# Fitting a two-helix minibinder to a PIN domain

A surface that mixes greasy side chains with charged residues and exposed backbone poses a chemical problem. A binder has to cover the nonpolar parts closely, while compensating any polar group that it cuts off from water. The target here, a bacterial PIN domain-containing protein, presented such a surface to a 64-residue minibinder.

Target sequence: MKFLLDTHAFIWLNSSPEKLSARVRGHCEQGTDRFYLSLVSPWEMQIKRQLGKLSYDPINDQLVRANLDRNNINLLPISLVHVEQLAQLPMHHRDPFDRMLVAQAQIEGMTLITADTALAPYDVAILW

Starting binder sequence: MTEEERDRLLLREFIKLARPFAREQERYLEKERRGEASREDAERLAASWSALNQNMTELYRLLR

Modelled complex:
Amino acid sequence: MKFLLDTHAFIWLNSSPEKLSARVRGHCEQGTDRFYLSLVSPWEMQIKRQLGKLSYDPINDQLVRANLDRNNINLLPISLVHVEQLAQLPMHHRDPFDRMLVAQAQIEGMTLITADTALAPYDVAILW
Amino acid sequence: MTEEERDRLLLREFIKLARPFAREQERYLEKERRGEASREDAERLAASWSALNQNMTELYRLLR
């Protein structure tokens, strides 16, 4: 299966894996699935750091890359088709970063890893 | 401005800013797949990324 991590899930995987659900940890330990981090997540982190609103330790590009490599996580670029899908989503959720993750998961056929129940109204597979 | 109006404005501006970056990233990745990406190509993508981050940070500041 292909999984798309949300920003918090990525951070917890690297620093606080006990905060992940047992189902998520089970998939990580099997080694048979492909995990992705959207470029949207480093983007969100950098903006929130610049605004003084980051609720976890600052992450620079080198730390993000090291964590991707250590956990065998693929970086998912932002394509035009992702942006256009984002534009068509219903207004169930206001955060454009989360909406982009939903759009990307729909286009790429990925299951979104998130604890955020506010995303449940979207037509996307969610694991937690 | 209502919270709903702010959310719609933020989303509209987010999409407007994301499109140019997505174009530059697709262009770069296509060249990279062919082994034809130059240092100038990488620098152009990095500048597009920096502009995206700067403009989004300012947008969030304005819409606090």
């Amino acid at each position: 299966m292909k999984f798309l991590l949300d920003t918090h899930a990525f951070i917890w995987l690297n620093s606080s894996p006990e905060k992940l659900s047992a189902r998520v940890r089970g998939h990580c330990e099997q080694g048979t699935d492909r995990f992705y981090l959207s470029l949207v997540s480093p983007w969100e982190m950098q903006i929130k750091r610049q605004l003084g609103k980051l609720s976890y330790d600052p992450i620079n590009d080198q730390l993000v890359r090291a964590n991707l490599d250590r956990n065998n996580i693929n970086l998912l670029p932002i394509s035009l088709v992702h942006v256009e899908q984002l534009a068509q989503l219903p207004m169930h959720h206001r955060d454009p970063f989360d909406r982009m993750l939903v759009a990307q998961a729909q286009i790429e056929g990925m299951t979104l890893i998130t604890a955020d129940t506010a995303l449940a109204p979207y037509d996307v597979a969610i694991l937690w | 401005m209502t919270e709903e109006e702010r959310d719609r404005l933020l989303l509209r501006e987010f999409i407007k800013l994301a499109r140019p970056f997505a174009r530059e990233q697709e262009r770069y990745l296509e060249k990279e797949r062919r082994g034809e990406a130059s240092r100038e190509d990488a620098e152009r993508l990095a500048a597009s990324w920096s502009a995206l981050n700067q403009n989004m940070t300012e947008l969030y500041r304005l819409l606090r």

All structures and binding effects described here were computed, and none was measured. A script chose the mutations, and each variant was compared with the reference, meaning the best design up to that point.

## The target's I47 patch and I78–L80 stretch

Y60V replaced an aromatic residue on the binder's second helix with a short, branched one. The tyrosine had rested against target I47, L51 and F97. The variant ranked worse than the starting design. Valine reached only L51, and binder A18 also lost touch with target V83. The smaller side chain probably left part of this hydrophobic patch uncovered.

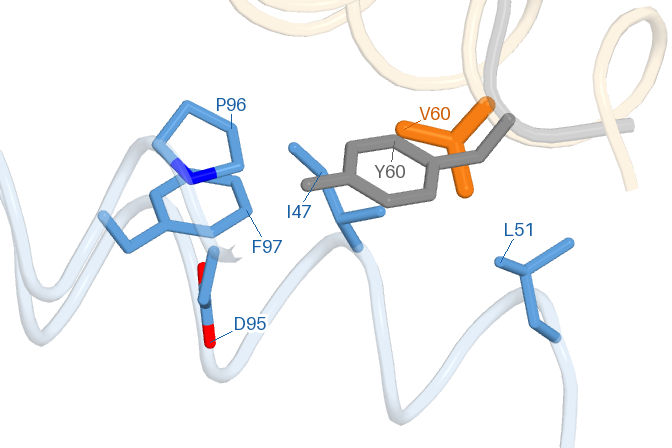
Y60V beside target I47, L51, P96 and F97, with the old side chain in gray, the new one in orange and target residues in blue. Each close-up shows one of several predicted models, with close polar atoms joined by dashes; the discussion ignores those that don't recur across predictions.

On the first helix, A22Y put a large ring in place of a methyl group that sat against target I78, S79 and L80. The mutation was predicted to be strongly deleterious. No reliable bound arrangement emerged, so the tyrosine's contacts could not be read, but a lack of room was a plausible cause.

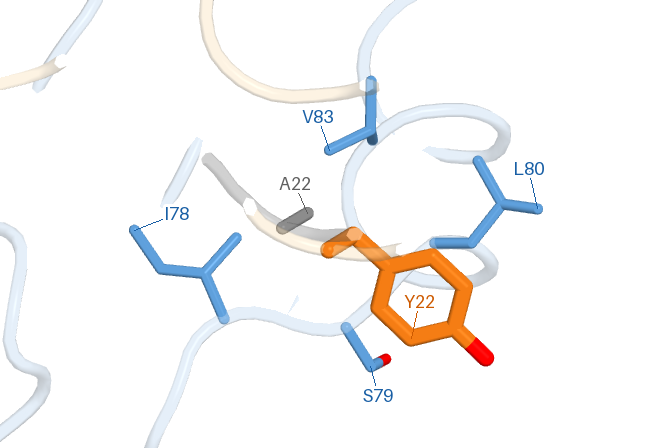
A22Y with target I78, S79, L80 and V83.

A22V added just two carbons to the same alanine, facing the same target stretch from I78 to L80. It scored far below the reference. Valine kept alanine's partners, but binder A18 came away from target V83, and binder E26 no longer lay against target S79. Even modest extra bulk seemed to prop the helix away from the surface, a turn to either side.

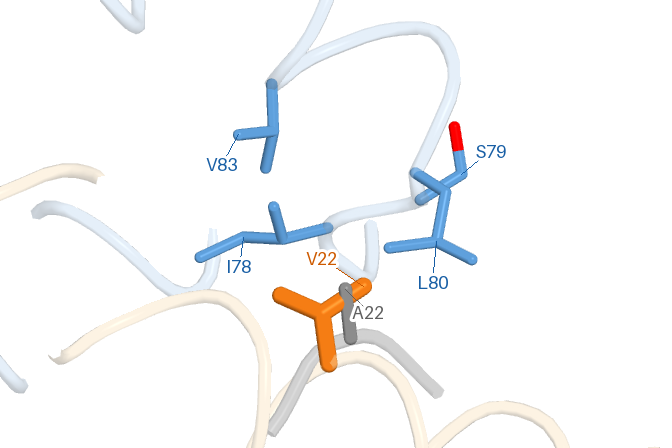
A22V alongside target I78, S79, L80 and V83.

## The target loop around R94

D7E lengthened an acidic binder side chain by one methylene, where the aspartate had leaned on target R94. The variant ranked far worse. Glutamate formed a salt bridge with R94, and binder M56 gained contact with target P96 and F97. However, binder L11 lost target L86 and R99, while binder F14 lost P96. The disturbed packing along the first helix may have cost more than an exposed charge pair could repay.

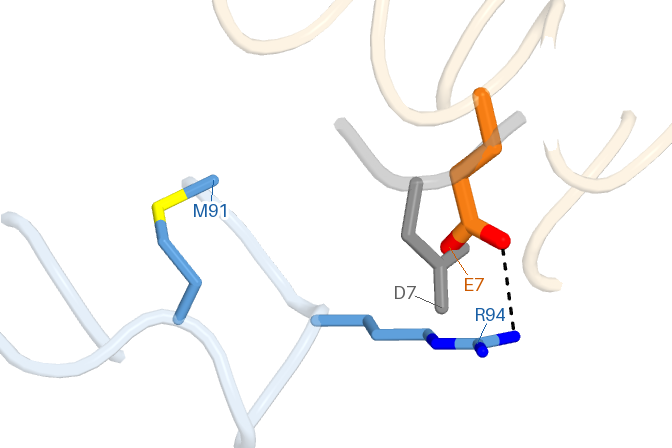
D7E near target M91 and R94.

One turn along, L11N exchanged a leucine that touched target L86 and R99 for a polar amide of similar size. It outperformed the starting design in silico and became the reference. Asparagine nestled against target M91, P96 and R99, and made hydrogen bonds to R99 and the backbone of R94. An amide can both donate and accept hydrogen bonds, which likely let it satisfy polar groups that leucine could only cover.

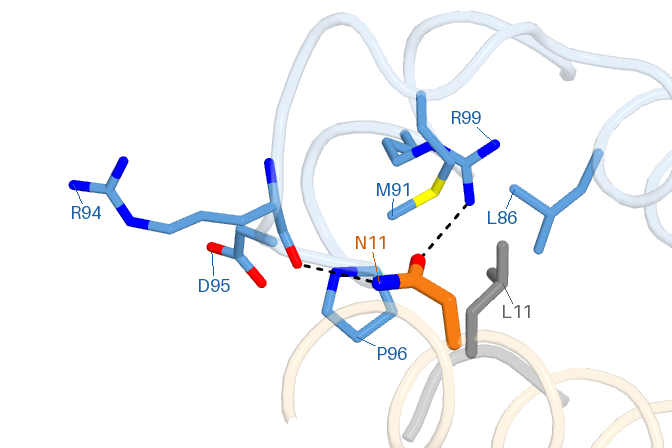
L11N among target L86, M91, R94, D95, P96 and R99.

## The hydrophobic surface around target W43

With N11 in place, F14N introduced another asparagine a turn further on. The binder's phenylalanine had contacted target W43, L86, P96, F97 and M100. Predicted binding was greatly reduced. Of those partners, only W43 remained. Unlike position 11, this position faced mostly nonpolar side chains, so the amide probably left a cavity and found little to replace its hydrogen bonds to water.

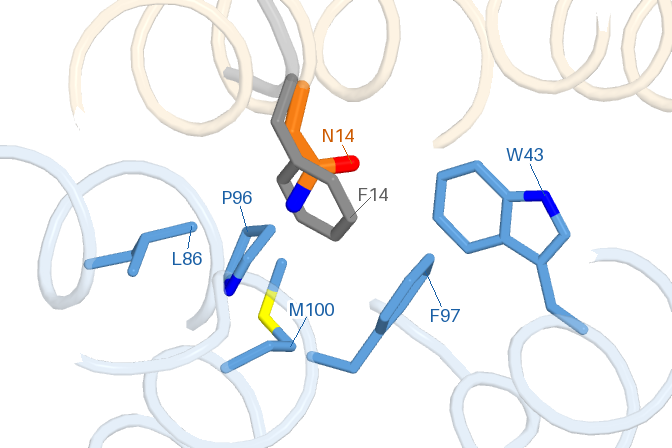
F14N with target W43, L86, P96, F97 and M100.

## Target S79 and the helix that follows it

A22V was tried again, now on the binder carrying N11, whose alanine still faced target I78, S79 and L80. It underperformed the reference in silico. Valine held those contacts, but packing was again lost between binder A18 and target V83, and between binder E26 and target S79. Binder F14 also parted from target M100. The recurring losses suggested a local shortage of space that N11 did not relieve.

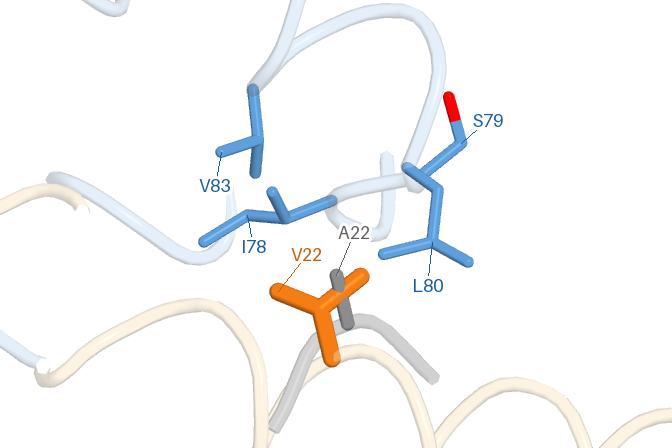
A22V in the N11 binder, beside target I78, S79, L80 and V83.

E26D shortened a binder glutamate that lay against target S79 and L80 and hydrogen-bonded to the L80 backbone. The mutation was predicted to be beneficial, and it joined L11N in the reference. Aspartate kept the backbone bond and added a hydrogen bond to S79. Nearby, binder R19 took over from R23 in touching target L80, and binder F21 reached target I78. Aspartate often suits the exposed backbone at the start of a helix, and its shorter reach may have let the two proteins settle more snugly.

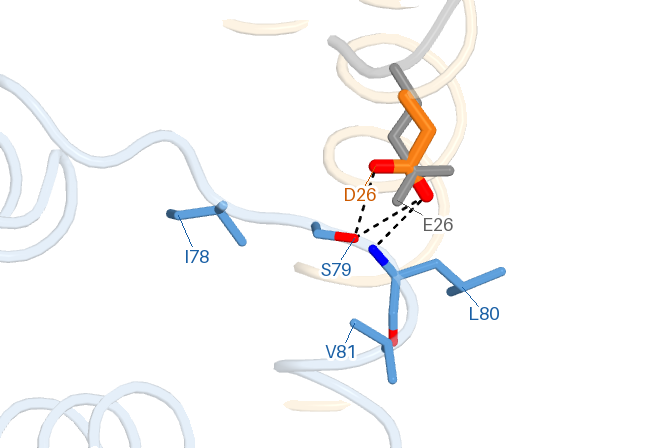
E26D with target I78, S79, L80 and V81.

I15W placed a bulky indole where the binder's isoleucine had met target L86 and A87. This variant scored far below the new reference. Tryptophan touched target V83 and A87 and hydrogen-bonded to the V83 backbone, but gave up L86. Contacts were also gained elsewhere, so the contacts alone did not explain so large a drop. The ring may simply have been awkward to accommodate against the target helix.

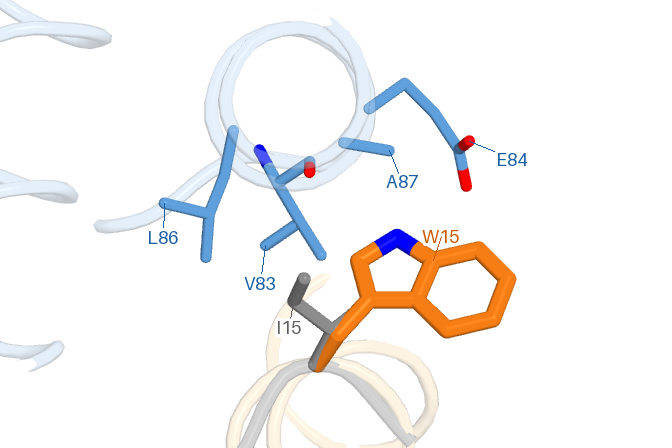
I15W beside target V83, E84, L86 and A87.

## The binder's tail and the target's M91–R99 region

R64V changed the binder's C-terminal arginine, which had no persistent partner on the target. Predicted binding was essentially unchanged, and the reference kept its arginine. Valine only grazed target K53. Binder R61 gained contact with target L51, while a salt bridge between binder D7 and target R94 disappeared. These shifts were presumably minor or offset each other.

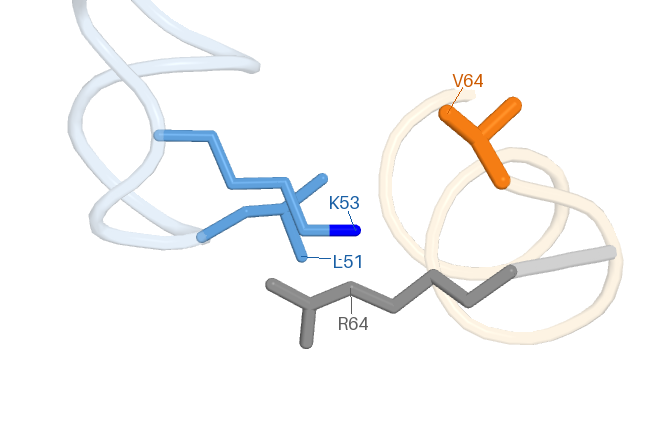
R64V near target L51 and K53.

N11W swapped in tryptophan for the asparagine that touched target M91, P96 and R99 and hydrogen-bonded to R99 and the R94 backbone. The variant ranked far worse. Tryptophan covered target L86, M91, P96 and R99, but the hydrogen bonds were gone. Binder L10 and F14 also lost target P96, and binder D7 no longer rested on R94. Together with the leucine comparison, this suggested that a compact polar fit mattered more here than hydrophobic bulk.

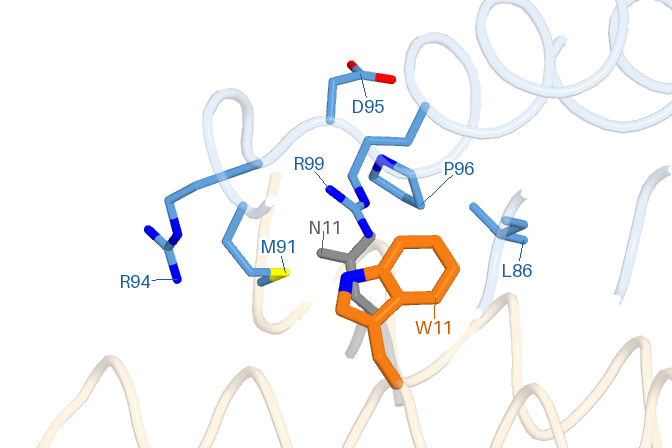
N11W among target L86, M91, R94, D95, P96 and R99.

## Target L39 and the end of the binder's second helix

F21Y added a hydroxyl to a binder ring lying against target L39 and I78. The mutation was predicted to be neutral and was not kept. Tyrosine retained only I78. The hydrogen bonds from binder Q25 to the I78 backbone and from binder D26 to target S79 were lost, as was the contact of binder M56 with target I47. The contacts did not explain why these losses carried no clear penalty.

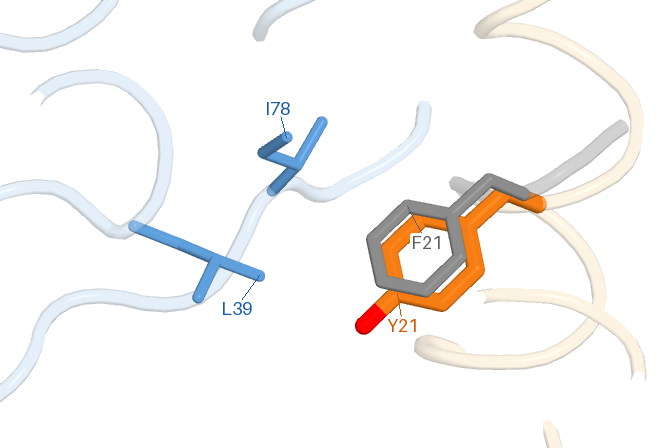
F21Y with target L39 and I78.

L59I moved the branch point of a second-helix leucine that made no lasting contact with the target. It ranked level with the reference, which stayed as it was. Isoleucine did not engage the target either, so the interface probably felt little of the swap.

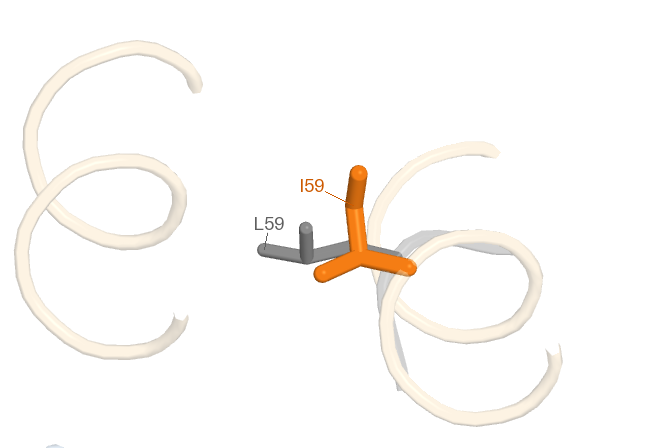
L59I on the binder, with no target residue near enough to be drawn.

R64K exchanged the terminal arginine, still without a regular target partner, for another positive residue. The variant scored about the same as the reference and was set aside. Lysine likewise found no stable contact. Since valine had also been tolerated, neither the charge nor the shape of this residue appeared to matter much.

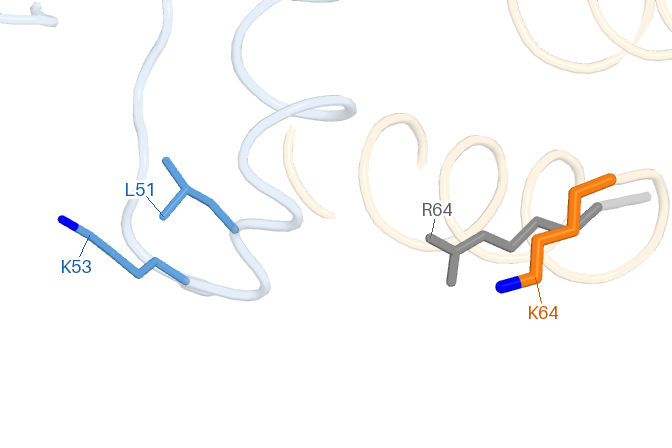
R64K near target L51 and K53.

## Packing against target P96, L86 and F97

L10K put a charged side chain in place of a binder leucine that rested on target P96. Predicted binding was about unchanged, and leucine stayed. Lysine touched P96 too, although binder Y60 lost contact with target L51. The methylenes of lysine could plausibly stand in for leucine while its charged tip remained in water.

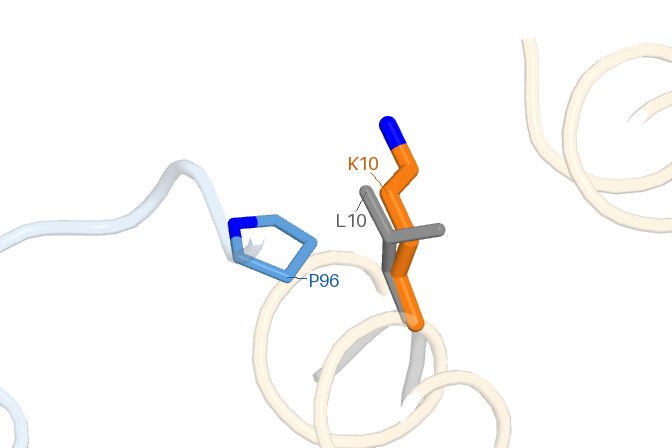
L10K beside target P96.

I15V trimmed one carbon from the binder isoleucine next to target L86 and A87. The mutation was predicted to be neutral and was not carried forward. Valine preserved both contacts. Set against the tryptophan result, this suggested that a compact, branched side chain was enough for the space.

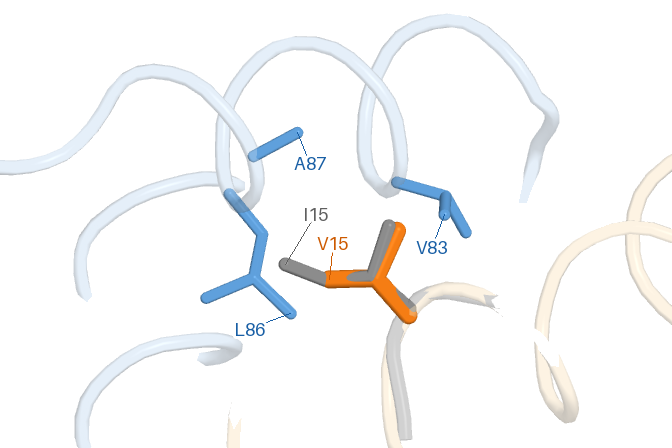
I15V with target V83, L86 and A87.

Y60F removed the hydroxyl from the binder tyrosine that contacted target I47, L51 and F97. The variant performed on a par with the reference in silico and did not replace it. Phenylalanine held I47 and F97 but let go of L51, which binder R61 picked up. Valine had kept only L51 and ranked worse, so the ring's reach to I47 and F97 was probably the useful feature.

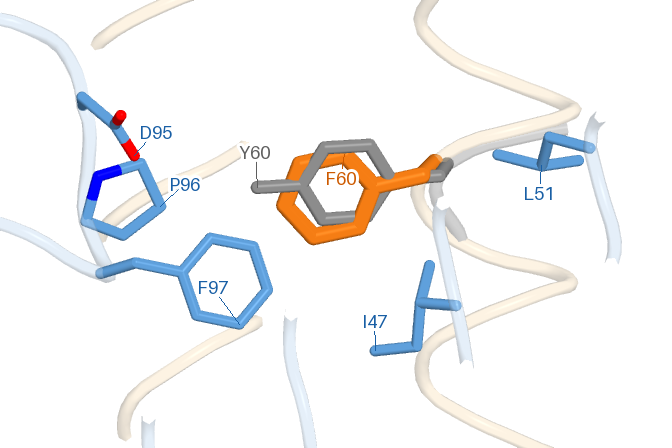
Y60F beside target I47, L51, P96 and F97.

## The interface as a whole

The best design carried L11N and E26D. It ranked far better than the starting binder, and its interface was predicted with confidence.

Final binder sequence: MTEEERDRLLNREFIKLARPFAREQDRYLEKERRGEASREDAERLAASWSALNQNMTELYRLLR

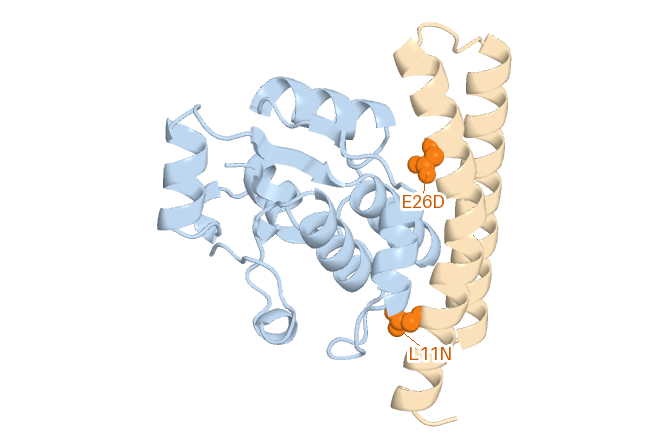
The final complex, with the target in pale blue, the binder in pale orange and the side chains from L11N and E26D as orange spheres.

The predictions favored an aromatic core flanked by short polar side chains. In the core, binder F14 covered the target surface around W43, P96 and F97, while tyrosine or phenylalanine at binder position 60 reached target I47 and F97. Binder W49, L52 and M56 also gathered around target W43, though no variant tested them. On the flanks, the preferred binder residues were N11, hydrogen-bonding to target R99 and the R94 backbone, and D26, hydrogen-bonding to target S79 and the L80 backbone.

Where the binder's first helix ran close to the target, the predictions favored compact residues: alanine at position 22, and isoleucine or valine at 15. Binder positions 10, 21, 59 and 64 tolerated the substitutions tried. The changes to avoid, judging by predicted binding, were replacing the rings at 14 or 60 with small side chains, enlarging A22, lengthening D7 to glutamate, and placing tryptophan at 11 or 15.